# Substitutions in a nanobody directed at an HxlR-like protein

The target is an HxlR-like helix-turn-helix family protein from Pseudomonadota: MSITKQFPGSPIERALGVISGRGKMLLIYVLLEGPKRIAEFEQQIPGLSQKVLIQQLRQLEEHGLINRQRCDDAPRRVEYVLTPLGLSLKPMIASLYEWGQQHAHELGEGEMLLPFGMIVYRPGTAIH

The starting binder is a nanobody (VHH): QGQLVESGGGLVQPGGSLRLSCADAGSDFHLSLVGWYRQAPGKERELVARISILRYTDYADFVKGRFTISRDNAKSTLYLQMNSLKPEDTAMYYCAKSEVGSDGPTETYWGQGTRVTVSA

The two are predicted to dock like this:
């Protein structure tokens, strides 16, 4: 069998294949604070179902962006941490955050642009 | 890496209120877990409240209902509204910022503190 030349998609497509979906980048974003257990992800991202959360964490682990490790104070519990590759996404997250913040009104999320049909969070209320 | 400067401490009578502020001169405030800690003379530093980058809040049992933590990521500023203050709240209050360090372990950066004194 001859060696087949394969042209990978653009570097952008390669990156999107790893980080695509709001859930994955939000999980990386939360991990910039430090190690997290499943319950802590659930507390911080209540709109993400447990099934989806576990699936996204597994995919991030398969891509080498996160690892599991034992908790210092509870050896039977595991926590997730960023790998060096996962941490290298920090500048991208910062850029996404800045762009989203700068253009919130243009994207229909500001008081000065348009009324939203968006989900309204109330403090302490769970979101599905 | 971050520079944290607290303000808003002072002397207040029991039942009074204070609003603490913490300005972060660093570049990554909105990517960090931030919180308030306090240390009374002769005691260990203890958590008062913390707020995640997605604004999930966590309060120590002794302050729930009296204090409110908030953050303004656009201004890189952390706040603590303290109401119904008691003499037991007298302490040095510190702003803290936590992030994953380049070595892997979580690193915590501290401000110099602001003094809160609650006495008649």
């Amino acid at each position: 069998m001859s060696i087949t030349k394969q042209f990978p998609g653009s570097p952008i497509e390669r990156a999107l294949g790893v980080i695509s979906g709001r859930g994955k980048m939000l999980l990386i974003y939360v991990l910039l604070e430090g190690p997290k257990r499943i319950a802590e992800f659930e507390q911080q991202i209540p709109g993400l179902s447990q099934k989806v959360l576990i699936q996204q964490l597994r995919q991030l682990e398969e891509h080498g962006l996160i690892n599991r490790q034992r908790c210092d104070d509870a050896p039977r519990r595991v926590e997730y941490v960023l790998t060096p590759l996962g941490l290298s996404l920090k500048p991208m997250i910062a850029s996404l955050y800045e762009w989203g913040q700068q253009h919130a009104h243009e994207l229909g999320e500001g008081e000065m642009l348009l009324p939203f049909g968006m989900i309204v969070y109330r403090p302490g209320t769970a979101i599905h | 890496q971050g520079q944290l400067v607290e303000s808003g401490g002072g002397l207040v009578q029991p039942g009074g209120s204070l609003r603490l502020s913490c300005a972060d001169a660093g570049s990554d405030f909105h990517l960090s877990l931030v919180g308030w800690y306090r240390q009374a003379p002769g005691k260990e530093r203890e958590l008062v409240a913390r707020i995640s980058i997605l604004r999930y809040t966590d309060y120590a049992d002794f302050v729930k209902g009296r204090f409110t933590i908030s953050r303004d990521n656009a201004k890189s500023t952390l706040y603590l509204q303290m109401n119904s203050l008691k003499p037991e709240d007298t302490a040095m209050y510190y702003c803290a910022k936590s992030e994953v360090g380049s070595d892997g372990p979580t690193e915590t950066y501290w401000g110099q503190g602001t003094r809160v004194t609650v006495s008649a």

The site comprises target helix residues, including Tyr29 to Glu33, Gln43, Gln44, Leu87, Lys90, Ala94 and Tyr97, together with the loop residues Gly34, Pro35 and Ile45. The nanobody meets it with all three complementarity-determining regions (CDRs) and framework Asn73. Numbering is sequential along each chain and follows no antibody scheme.

All structures, and all gains, losses and neutral effects described here, are computed rather than measured. Each mutant carries substitutions in the binder and is compared with its parent, the best design up to that point.

1. Leu54Glu replaces a CDR2 leucine that rests against target Tyr29, Val30 and Ile45. The mutant is a poorer predicted binder, and leucine stays. No reliable binding orientation emerges, but a carboxylate is probably costly to bury in this largely nonpolar patch.

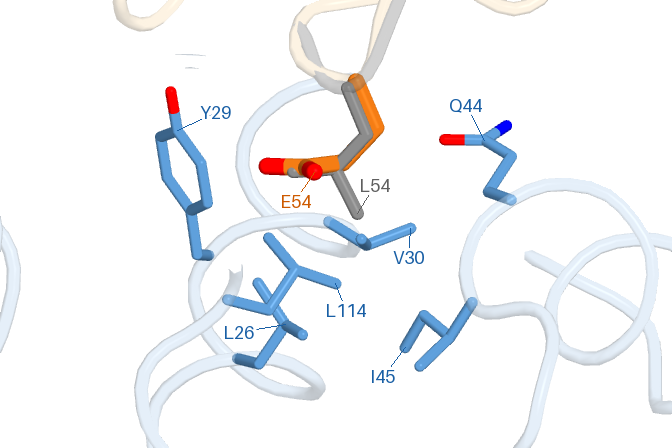
Leu54Glu near target Tyr29, Val30 and Ile45, with the old side chain in gray, the new one in orange and target residues in blue. Throughout, dashed lines are the polar contacts of just the one model drawn; the text follows the consensus of the predictions, so the two can differ.

2. Tyr56Val/Glu99Phe alters a CDR2 tyrosine lying against target Gln43 and Gln44, and a CDR3 glutamate salt-bridged to target Lys90. Predicted affinity increases, and this mutant becomes the parent. Val56 keeps the glutamine contacts, while Phe99 only grazes target Leu32, Glu33 and Lys90. Binder Val100 gains contact with target Leu87, and binder Asp28 loses its own bridge to Lys90. These salt bridges appear dispensable, although neither substitution can be credited alone.

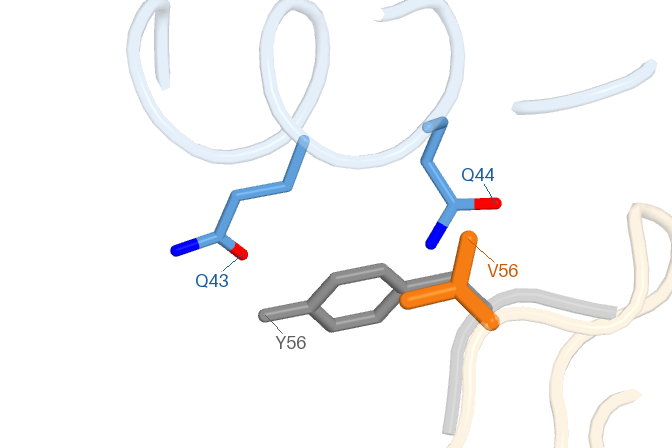
Tyr56Val with target Gln43 and Gln44.

3. Leu31Phe enlarges a CDR1 residue that contacts target Tyr29, Leu32 and Lys90. Computed binding is essentially unchanged, so the parent is kept. The ring preserves these contacts and reaches target Ala94, suggesting room for a larger hydrophobic group but little reward for it.

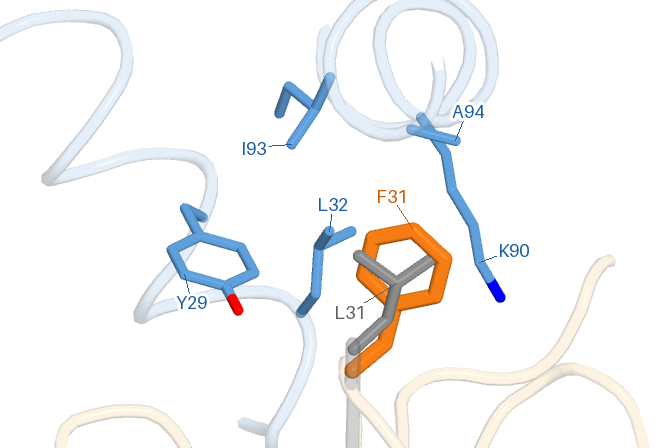
Leu31Phe among target Tyr29, Leu32, Lys90 and Ala94.

4. Ser52Asn changes a CDR2 serine that hydrogen-bonds to target Gln44. Predicted affinity decreases sharply, and serine is retained. The complex cannot be modelled with confidence; the longer amide may not fit where the small hydroxyl does.

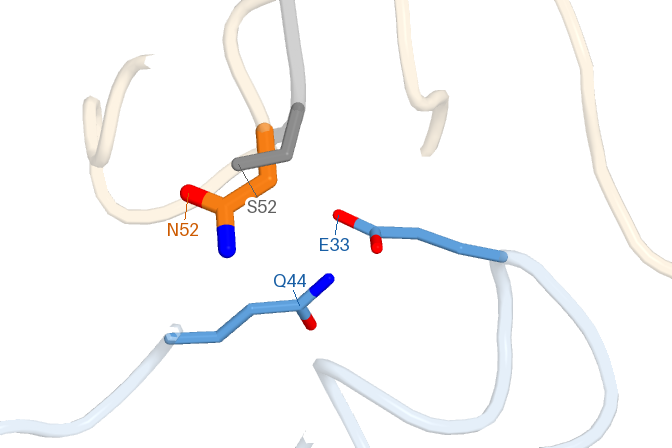
Ser52Asn beside target Glu33 and Gln44.

5. Ser52Asp gives the same partner of target Gln44 a negative charge. This mutant is a much poorer predicted binder and is set aside. Its placement is again uncertain. Repulsion from target Glu33 could contribute, but the result with neutral asparagine points to size or hydrogen-bond geometry as the shared problem.

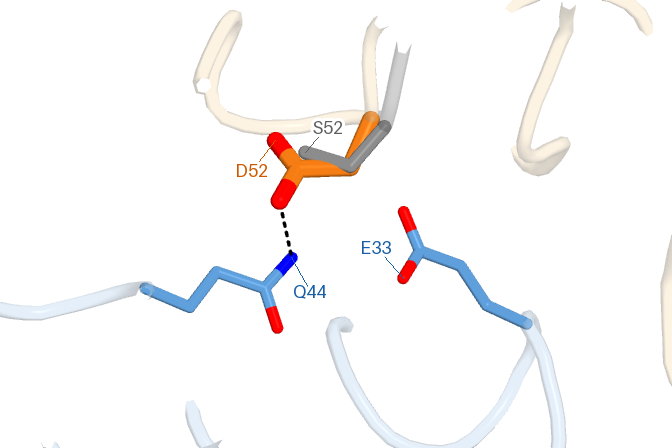
Ser52Asp beside target Glu33 and Gln44.

6. Thr106Trp replaces a CDR3 threonine in faint contact with target Glu33, Gly34 and Pro35. Computed binding goes down steeply, and the parent stands. Yet tryptophan lies against these residues and hydrogen-bonds to the Glu33 backbone, while the backbone of binder Val100 gains a hydrogen bond to target Lys90. The added contacts do not explain the loss.

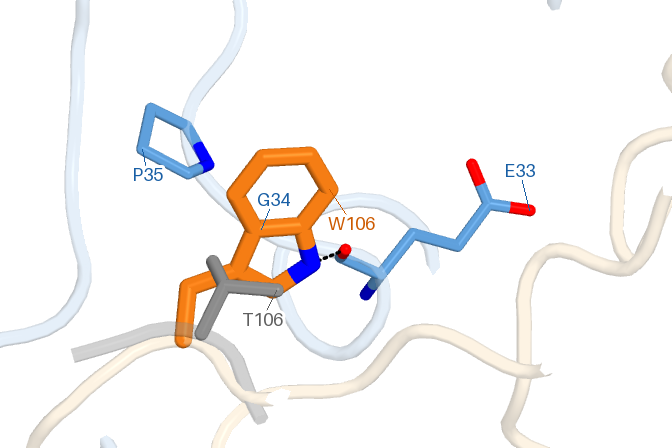
Thr106Trp with target Glu33, Gly34 and Pro35.

7. Ser98Thr/Val100Tyr modifies CDR3, where Ser98 brushes target Glu33, and Val100 contacts target Leu32 and Leu87 and shares a backbone hydrogen bond with Leu32. The pair is predicted to be harmful and is dropped. Thr98 remains peripheral. Tyr100 spreads over target Leu31, Leu32, Gly34, Leu82 and Leu87 and bonds to the Leu82 backbone, but the bond to Leu32 disappears. The ring may displace the loop, though its effect is not isolated.

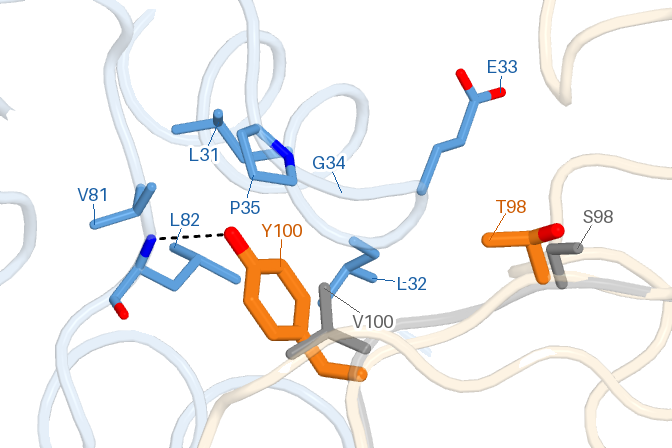
Ser98Thr/Val100Tyr with target Leu31 to Pro35, Val81 and Leu82.

8. Ser98Arg puts a long, positive side chain in place of the serine that skims target Glu33. The substitution is predicted to be harmless but brings no gain and is not kept. Arginine hydrogen-bonds to the Glu33 backbone while approaching target Lys36, so charge repulsion may cancel the benefit.

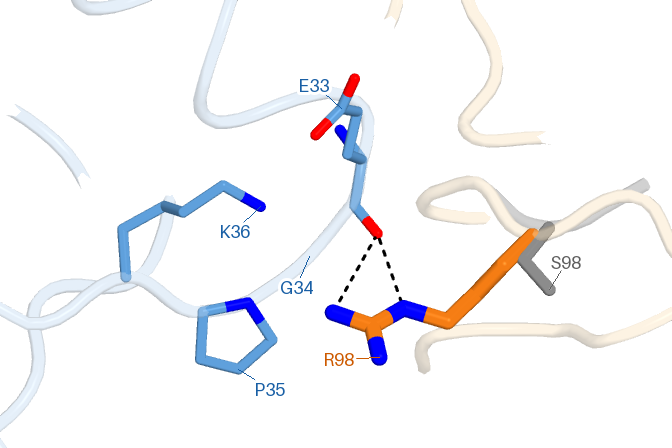
Ser98Arg alongside target Glu33 to Lys36.

9. Ile53Asp replaces a CDR2 isoleucine that sits against target Tyr29 and Glu33 and bonds to Glu33 through its backbone. Predicted affinity decreases greatly, leaving the parent in place. No dependable arrangement of the complex is found. Aspartate plausibly sacrifices nonpolar packing while bringing like charges together.

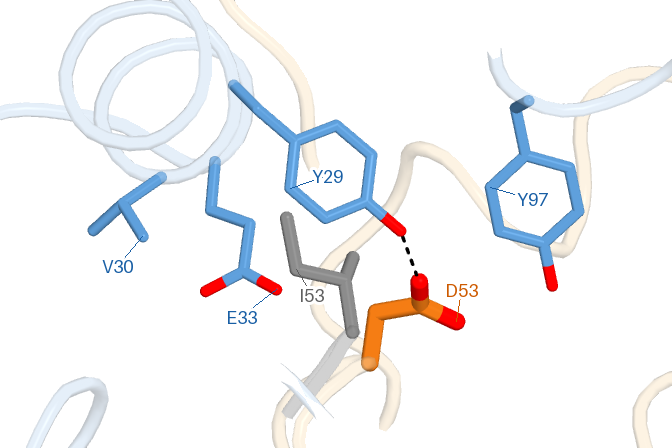
Ile53Asp near target Tyr29, Val30, Glu33 and Tyr97.

10. Val100Phe changes only the valine that contacts target Leu32 and Leu87. Computed binding goes down, and valine stays. Phenylalanine retains the backbone bond and packing with Leu32, but leaves Leu87 for target Gly34, Pro35, Val81 and Leu82. Since tyrosine keeps Leu87 and loses the bond instead, excess bulk is the likelier common explanation.

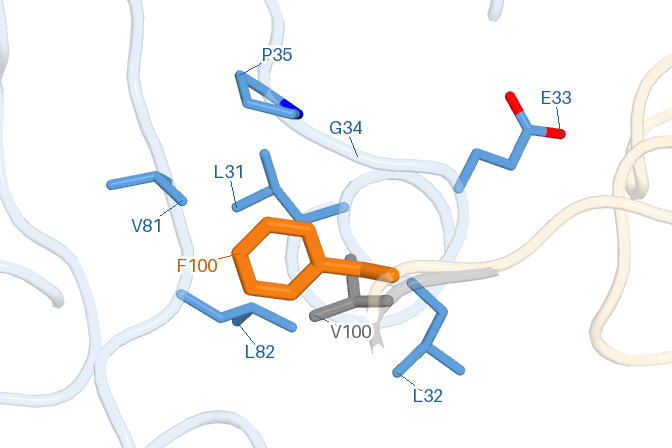
Val100Phe with target Leu31 to Pro35, Val81 and Leu82.

11. Thr106Val exchanges a hydroxyl for a methyl group at the fringe of target Glu33, Gly34 and Pro35. The mutant is a better predicted binder and becomes the parent. Contact remains just as light and offers no explanation. Taken with the tryptophan result, this suggests a preference for a compact nonpolar residue.

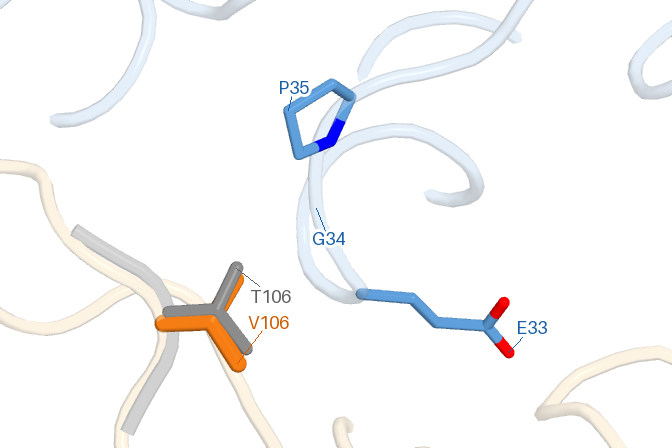
Thr106Val with target Glu33, Gly34 and Pro35.

12. Ile53Tyr introduces an aromatic ring where isoleucine meets target Tyr29 and Glu33. It is predicted to be very harmful and is not carried forward. The binder can no longer be placed reliably, perhaps because the ring is too large for the available space.

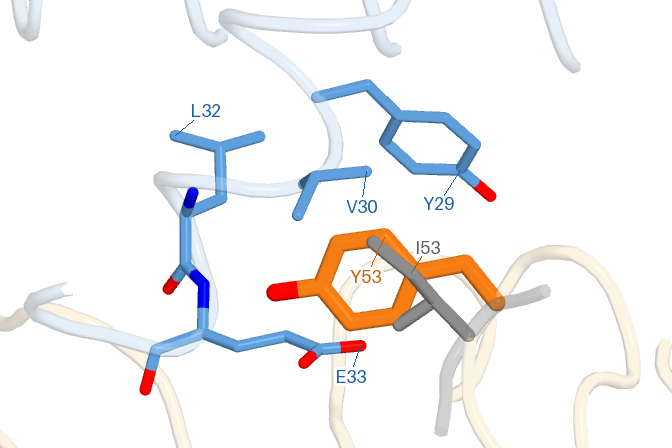
Ile53Tyr near target Tyr29, Val30, Leu32 and Glu33.

13. Arg55Asp/Thr57Leu alters a CDR2 arginine with no persistent target contact and a threonine that just reaches target Gln43. Predicted affinity decreases, so the parent is retained. Neither new residue engages the target steadily, although binder Ile53 gains contact with target Leu32. The contacts do not account for the decline or assign it to either substitution.

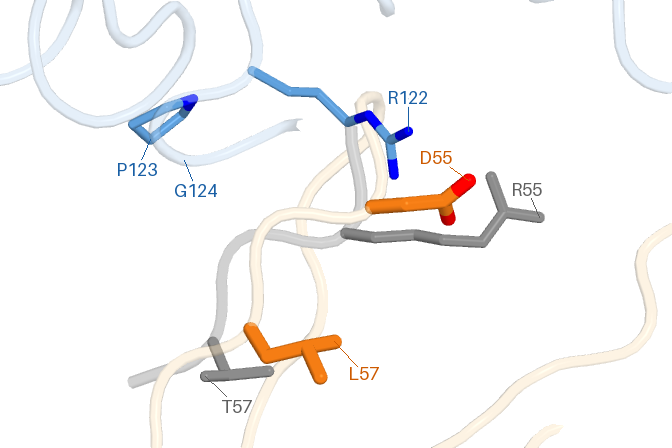
Arg55Asp/Thr57Leu with target Arg122, Pro123 and Gly124.

14. Arg55Tyr replaces the same unengaged arginine alone. Computed binding stays about level, and the parent is unchanged. Tyrosine leans on target Ile127, near the chain's end and outside the main site, where contact seems to be worth little.

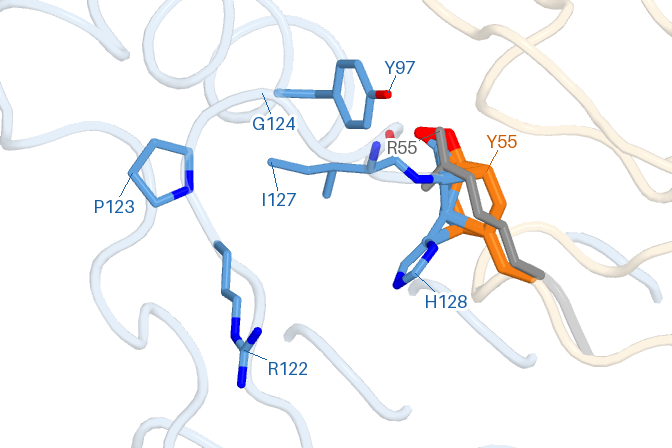
Arg55Tyr with target Tyr97, Arg122 to Gly124, Ile127 and His128.

15. Ile53Val trims one carbon from the side chain facing target Tyr29 and Glu33. Computed binding goes up, and the substitution joins the parent. Valine preserves that packing and the backbone hydrogen bond to Glu33, while binder Leu54 regains its starting contact with target Ile45. The smaller branched residue may let CDR2 settle more closely.

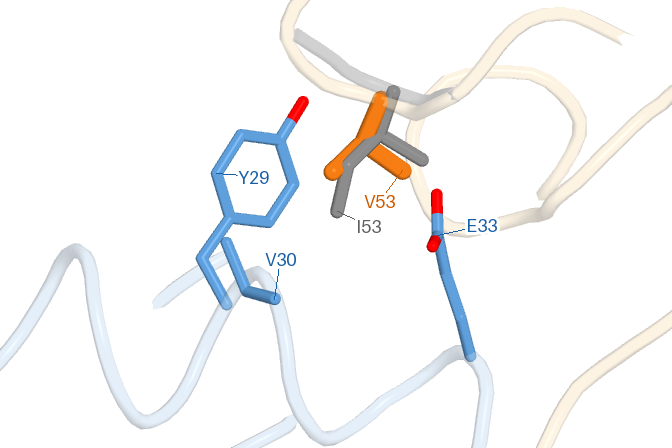
Ile53Val beside target Tyr29, Val30 and Glu33.

16. Ser32Arg replaces a CDR1 serine in marginal contact with target Glu33. The mutant is a far poorer predicted binder and is discarded. Arginine lies near target Lys90, binder Leu31 loses target Leu32, and binder Leu54 loses target Ile45. Repulsion and bulk probably disturb packing across both loops.

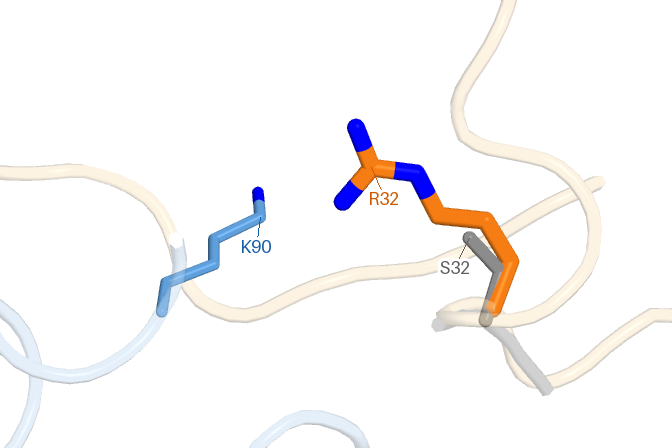
Ser32Arg with target Lys90.

The best design overall carries Ile53Val/Tyr56Val/Glu99Phe/Thr106Val. It is a far better predicted binder than the starting nanobody, with a confidently modelled interface.

Its sequence is: QGQLVESGGGLVQPGGSLRLSCADAGSDFHLSLVGWYRQAPGKERELVARISVLRVTDYADFVKGRFTISRDNAKSTLYLQMNSLKPEDTAMYYCAKSFVGSDGPVETYWGQGTRVTVSA

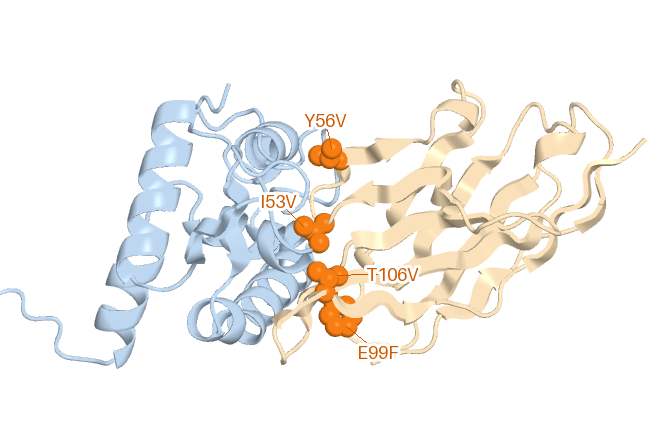
The final complex, with the target in pale blue, the binder in pale orange and side chains that differ from the start as orange spheres.

The predictions favor an interface of compact side chains centred on target Tyr29 to Glu33. In CDR2, they favor serine at 52 bonded to target Gln44, a small branched hydrophobic residue at 53, and leucine at 54 against target Tyr29, Val30 and Ile45. In CDR3, valine suits both position 100, with its backbone bond to target Leu32, and the peripheral position 106. Binder Val56 and Phe99 are supported only as a pair, while position 31 accepts leucine or phenylalanine. Binder His30 and Asn73 contact target Tyr97, and binder Leu33 contacts target Glu33, but their preferences are untested.

The predictions disfavor acidic residues at binder positions 52 to 54, asparagine at 52, arginine at 32, and aromatic rings at 53, 100 and 106. On this surface, they reward a close fit that preserves existing hydrogen bonds and packing more than a large side chain that reaches additional residues.